Scientist: A methionine on one strand of our target, acylphosphatase, lies beneath two helices of a 91-residue minibinder. These are the sequences.

Target: MPTIATRRYLISGMVQGVGFRWFTQAEGNRLGVSGWVRNLPSGQVEAVARGTASQLDAFESMLRQGPDGAFVTDLHFSENSDDLTGLTSFEIRS

Starting binder: MSKKRRRRMLIRDLKRLLEQLRVGRKKGNPERLVRVVVRHLRRIFKKYGVKDDEAEKMIKRFLKENKINDKKALEELEEIVEEIIEKFEEE

Predicted starting complex, target first:
């Protein structure tokens, strides 16, 4: 079985109010990545995503691109210990 | 939202936009950056119900005069955003 990992992404730029959360949900579901995405009070977007390394690398590449109305200036991630077991889709959270 | 809180949030969002413009200038995609900044600036005005004819004139003149969105255009756009922020801070 391929190794499953969880990553937490912190996305900076002109990324709120541009459909970024919807874009992230759509790409997560398309790539078979489960997790969630939300807007932060800081103006950043936070995503936590679970999948294989290959799935997460593809997901990260799409986040760096962002939707047409966005401009991503930084993306940081860390390995994350949050237990997303049981989550089968990609959600938008408040 | 009170007028004072709305003004504070407007200024905060404009300053966040300015910071991201400054960072984005280093990323080598000036054409996309100009388009996104102008769109975002207008979105901020709409979000807070701002009707500022002077600011819109500056944006329109900028767009007419900068047919090629290069590094020089980004410098002008940064100055425009700074001027808009100063205007609201002085109110």
């Amino acid at each position: 079985m391929p190794t499953i990992a969880t990553r937490r992404y912190l996305i900076s730029g002109m990324v709120q109010g541009v459909g970024f959360r919807w874009f992230t949900q759509a790409e997560g579901n398309r790539l078979g990545v489960s997790g969630w995405v939300r807007n932060l009070p800081s103006g950043q977007v936070e995503a936590v995503a679970r999948g294989t390394a290959s799935q997460l690398d593809a997901f990260e590449s799409m986040l760096r691109q962002g939707p047409d109305g966005a401009f991503v200036t930084d993306l940081h991630f860390s390995e994350n210990s949050d237990d997303l077991t049981g989550l089968t889709s990609f959600e938008i959270r408040s | 939202m009170s007028k004072k809180r709305r003004r504070r949030m407007l200024i905060r969002d404009l300053k966040r936009l300015l910071e991201q413009l400054r960072v984005g200038r280093k990323k080598g995609n000036p054409e996309r950056l100009v388009r996104v900044v102008v769109r975002h600036l207008r979105r901020i005005f709409k979000k807070y119900g701002v009707k500022d004819d002077e600011a819109e004139k500056m944006i329109k003149r900028f767009l007419k005069e900068n047919k090629i969105n290069d590094k020089k255009a980004l410098e002008e756009l940064e100055e425009i955003v700074e001027e808009i922020i100063e205007k609201f801070e002085e109110e």

Colleague: That is the target's M14, with F71 and T73 on a nearby strand and loops around G17, P41 and D68. Every structure and outcome we discuss is computed, not measured. Each design is compared with the parent sequence, the best one so far.

Scientist: Take L17D+Q20M+L33M. The binder's L17 rests on target M14 and L33 on F71, while Q20 lies over G13 and M14, hydrogen bonding to T73 and the G13 backbone. Is this bad news for binding?

Colleague: Yes, predicted binding suffers badly, and no reliable complex emerges. Putting a charged aspartate against the greasy M14 may be costly, but the three replacements can't be separated.

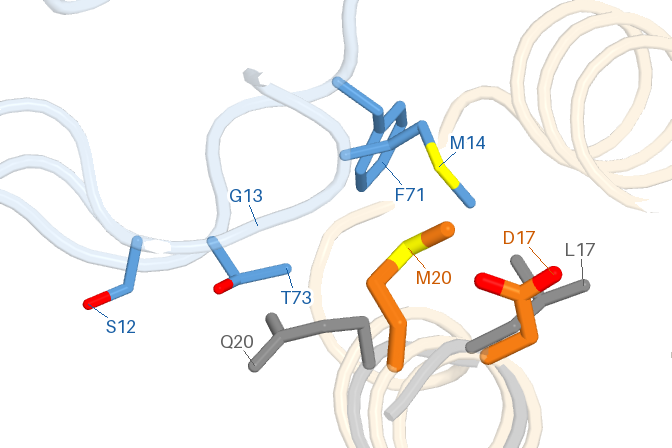
Binder Q20M and L17D near target G13, M14 and T73, with old side chains gray, new ones orange and target residues blue. The close-ups each come from a single predicted structure, whose polar contacts are dashed; the text counts only contacts that most of the models share.

Scientist: In R12Q+R16Y+G24N+K27M, binder R12 grazes target P41, and R16 hydrogen bonds to the P41 and S42 backbone. G24 skims F71 and T73, while K27 lies against both and bonds to the T73 backbone. Is this design predicted to bind more weakly or more strongly?

Colleague: Much more weakly, most likely, with no convincing placement on the target. Lost backbone bonds or crowding where the glycine was could each contribute.

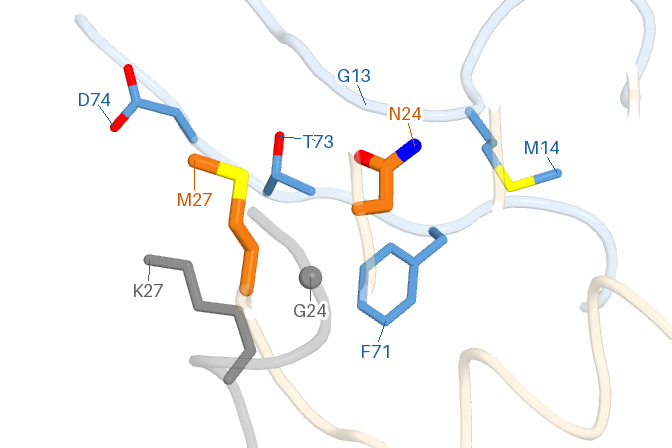
Binder K27M and G24N beside target F71, T73 and D74.

Scientist: R12F+L17H+Q20S+R32Y revisits binder R12 near target P41, L17 on M14, and Q20 at G13 and T73. R32 lies against F71 and hydrogen bonds to the P67 and A70 backbone. Is it a gain in predicted affinity?

Colleague: No, predicted affinity falls steeply, and the binder's position is uncertain. Arginine offers several donors to backbone carbonyls, which tyrosine can't reproduce, though that is only one candidate cause.

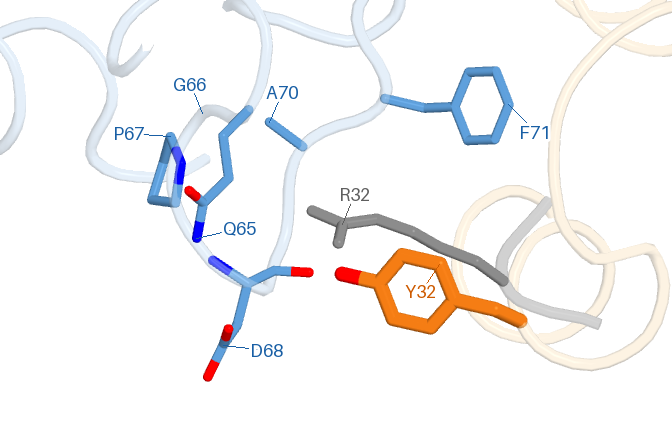
Binder R32Y, overlaid on the parent's pose, near target P67, A70 and F71.

Scientist: The binder's V37, on helix 2, touches target M14. How does V37A look?

Colleague: Promising: predicted binding improves, and this becomes the parent sequence. A37 still touches M14. Binder R39 gains a salt bridge to target D68, while R43 eases off G17. Alanine suits a helix better than branched valine, and its smaller size may let the helix settle around the methionine.

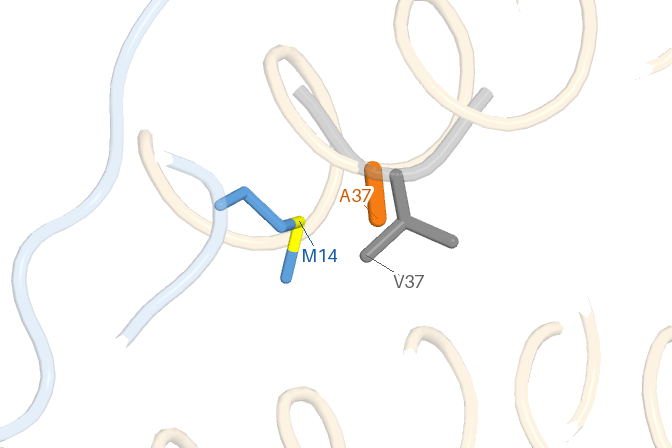
Binder V37A beside target M14.

Scientist: Now R16Q+R35N+H40V. Binder R16 bonds to the target's P41 backbone and touches S42, R35 makes a salt bridge and backbone bond with D68, and H40 rests on M14. Pick the word: stronger or weaker?

Colleague: Weaker by far, in the prediction. Q16 keeps the P41 bond, but N35 loses steady contact and V40 only brushes M14 and V18. Binder R39 also lets go of D68. Binder L21 and L33 reach M14 and R43 bonds to G17, yet these gains apparently can't offset the shorter side chains.

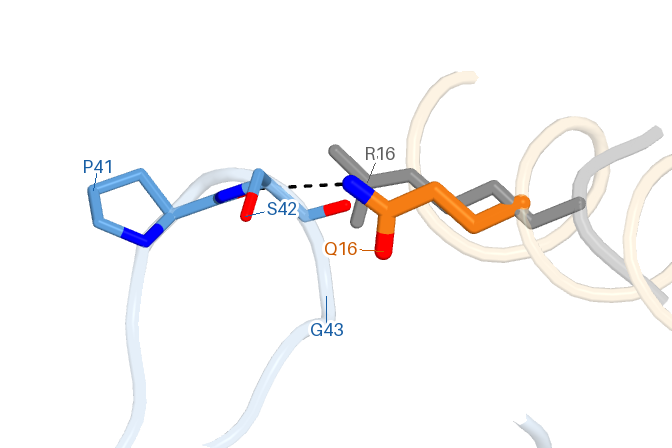
Binder R16Q near target P41, S42 and G43.

Scientist: In L21Y+G24P+L33F, binder L21 has no lasting target contact, G24 skims target F71 and T73, and L33 meets F71. Frankly, is this bad for binding?

Colleague: Yes, computed binding drops sharply, with no dependable pose. Proline tends to disrupt a helix, and the larger rings may crowd the space near M14 and F71.

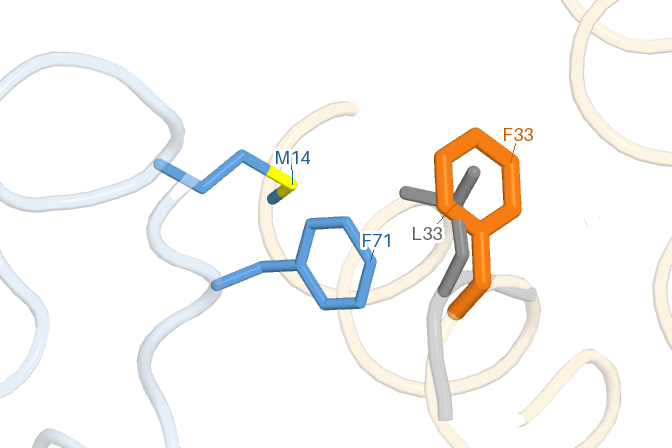
Binder L33F beside target M14 and F71.

Scientist: R16E+L33A+R43Q changes binder R16 at target P41 and S42, L33 on F71, and R43, which lightly touches G17, V18 and G69. Would its predicted binding be weaker than the parent sequence's, or stronger?

Colleague: Far weaker, most likely; the prediction gives no trustworthy complex. Glutamate can't donate a hydrogen bond to a backbone carbonyl as arginine and glutamine can, and alanine offers F71 less cover. Either might matter.

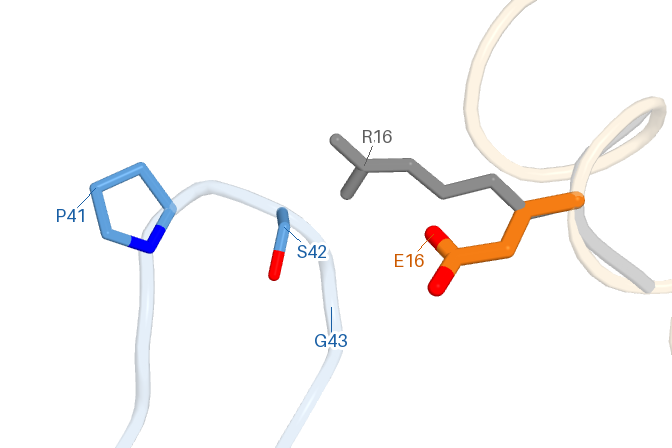
Binder R16E, overlaid on the parent's pose, near target P41, S42 and G43.

Scientist: Binder R61, on helix 3, has no regular contact with the target. Is R61N expected to raise affinity?

Colleague: No, predicted affinity is about unchanged, so the parent stays. N61 makes no steady contact either. Binder R32 loses a backbone bond to target Q65, and R39 its bridge to D68, which hints that both are dispensable.

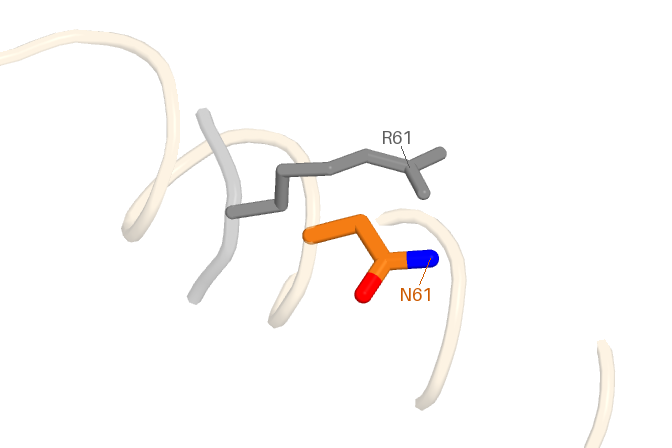
Binder R61N, with no target residue close enough to draw.

Scientist: How does R39K look, given the salt bridge from binder R39 to target D68?

Colleague: Unremarkable, with predicted binding much the same and no change of parent. K39 doesn't hold the target, and binder R32's bond to Q65 goes too. The bridge seems to add little, as is common for ion pairs exposed to water.

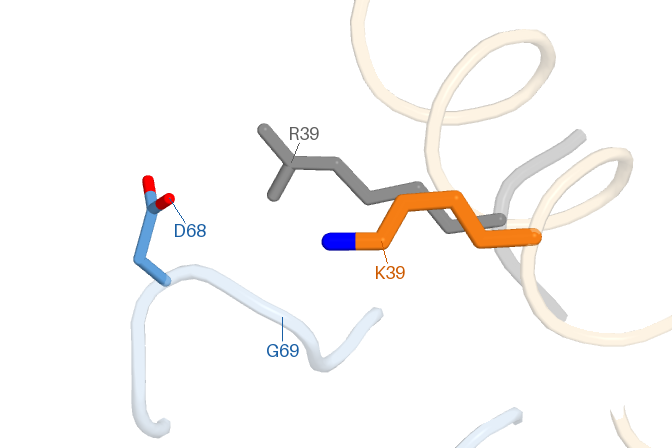
Binder R39K near target D68 and G69.

Scientist: Consider V23A+N29E+I59V+E91Q. Binder V23 rests on target T73, N29 in a loop grazes F71, and I59 and E91 make no steady contact. Stronger or weaker?

Colleague: Stronger, as modelled, and all four carry forward. A23 still touches T73, E29 lies against F71, and binder R43 now presses on G17 and bonds to its backbone. V59 and Q91 stay off the target. Binder K27 loses its bond to T73, R32 its bond to P67, and R35 its bridge to D68. Closer seating may outweigh those losses, though no single replacement can take the credit.

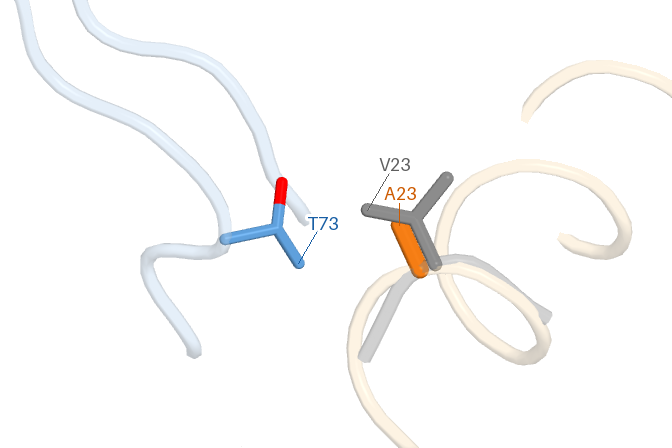
Binder V23A beside target T73.

Scientist: In R32Y+L33F+V36M, all three original binder residues touch target F71. R32 also bonds to the Q65 and A70 backbone, and V36 nestles against M14, G69 and A70. Is that bad news?

Colleague: Yes, predicted binding suffers heavily, and the pose is no longer credible. Valine already fills the space between M14 and F71, so extra bulk there and next door plausibly pushes the helix away.

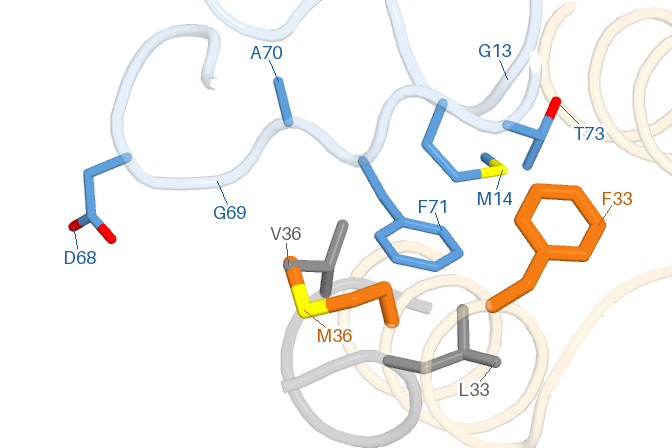
Binder V36M and L33F near target M14, G69, A70 and F71.

Scientist: Then Q20I+A23H+A37Y+R43T. Binder Q20 contacts target G13, M14 and T73, A23 touches T73, A37 touches M14, and R43 bonds to G17. Would you expect weaker or stronger binding?

Colleague: Much weaker, most likely, without a reliable binding position. Rings replace alanines that sit directly against the target, so I suspect crowding, although the other replacements could contribute.

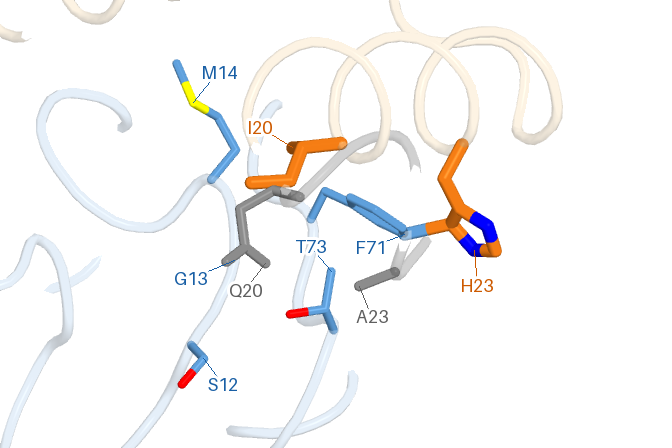
Binder Q20I and A23H near target G13, M14 and T73.

Scientist: For L21F+R32I+R43H, binder L21 now touches target M14, R32 holds the Q65 and A70 backbone beside F71, and R43 holds G17. Does computed affinity improve?

Colleague: No, predicted affinity is greatly reduced, and the complex is uncertain. Isoleucine can't make R32's side-chain hydrogen bonds. Every design replacing that arginine has fared poorly, but always with other changes alongside.

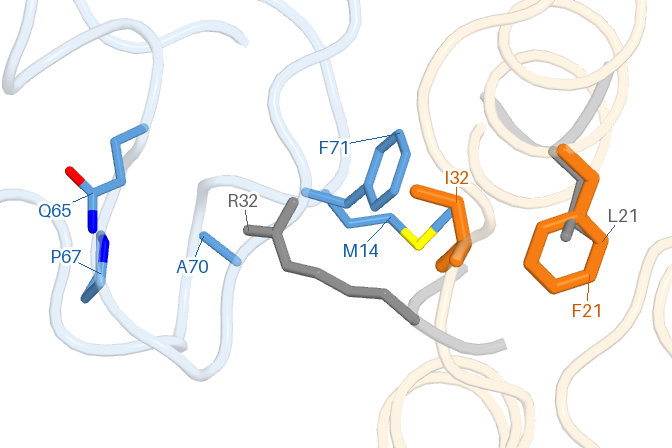
Binder R32I and L21F, overlaid on the parent's pose, near target M14, Q65, A70 and F71.

Scientist: Binder A23 sits on target T73, K27 spans F71 and T73, and E29 touches F71. How does A23V+K27E+E29Q look?

Colleague: Poor; predicted binding deteriorates. V23 and Q29 keep their partners, but E27 touches only F71. Binder Q20 also stops packing against T73, R43 against G17, and R32 loses its Q65 bond. Glutamate's shorter hydrocarbon stretch may cover this patch less well, and the restored valine may hinder seating.

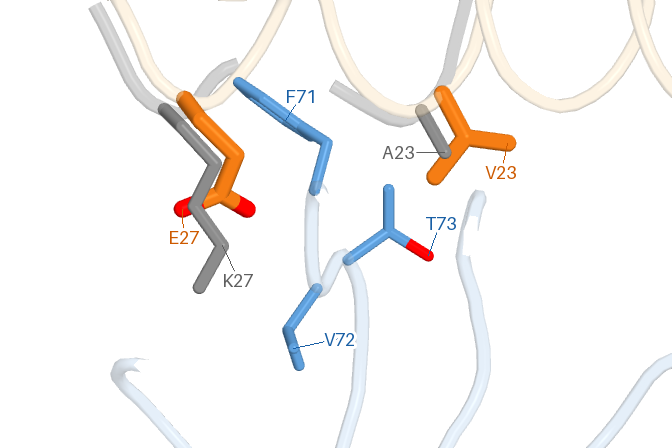
Binder K27E and A23V beside target F71, V72 and T73.

Scientist: Q20A alone replaces the binder glutamine that lies over target G13, M14 and T73 and hydrogen bonds to G13 and T73. Which word fits, stronger or weaker?

Colleague: Neither; the prediction is about equal, and Q20 stays. A20 still touches G13 and M14 without those bonds. Binder R32 and R43 also lose bonds to Q65 and G17, and V36 leaves G69. Glutamine's bonds may just repay the cost of shedding water, so their loss alone is unlikely to explain the earlier setbacks involving this position.

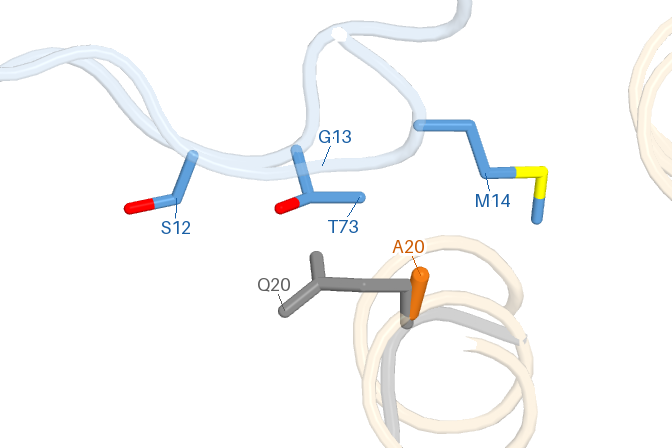
Binder Q20A near target S12, G13, M14 and T73.

Scientist: In K27L+R43M+E86K, binder K27 lies across target F71 and T73, R43 touches G17 and bonds to its backbone, and E86 on helix 4 has no steady contact. Is this bad news for binding?

Colleague: No, good news: predicted binding rises, and this becomes the parent sequence. L27 keeps F71 and T73, and M43 lies against both G17 and V18. K86 stays off the target, while binder Q20 packs less on T73. Nonpolar side chains probably cover these patches without the cost of partly burying a charge, though the individual contributions are unresolved.

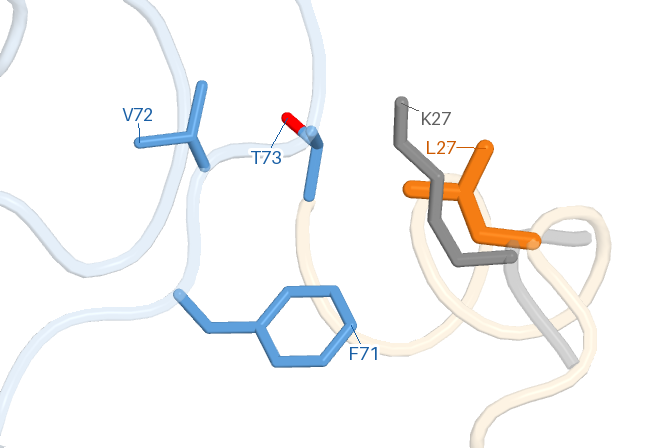
Binder K27L beside target F71, V72 and T73.

Scientist: Which design comes out best overall?

Colleague: That last one, predicted to bind far better than the start, with a confidently modelled interface. It carries V23A+K27L+N29E+V37A+R43M+I59V+E86K+E91Q.

Final binder: MSKKRRRRMLIRDLKRLLEQLRAGRKLGEPERLVRVAVRHLRMIFKKYGVKDDEAEKMVKRFLKENKINDKKALEELEEIVEEIIKKFEEQ

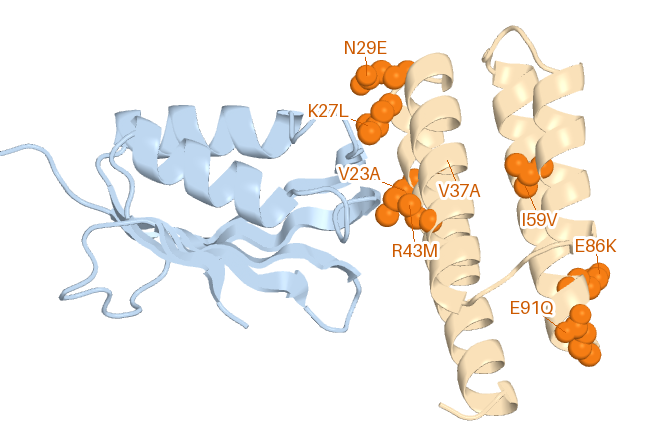
The final complex, with the target pale blue, the binder pale orange and side chains that differ from the start as orange spheres.

Scientist: So what does this target want from a binder?

Colleague: The predictions favor close, largely nonpolar cover of the target's M14 and F71. Binder L17, V36, A37 and H40 surround M14, while L27, E29, R32, L33 and V36 meet F71. They favor alanine at binder position 37 and, on evidence from combined replacements, alanine at 23 against T73, leucine at 27, and methionine at 43 over G17 and V18.

Binder R16 and R32 seem worth keeping as donors to the target's P41 and A70 backbone, though neither was replaced alone. Binder Q20's hydrogen bonds and R39's salt bridge appear optional. The predictions lean against extra bulk at binder positions 23, 33, 36 and 37, acidic side chains at 16, 17 and 27, and proline within helix 1, with the caution that each appeared only alongside other replacements.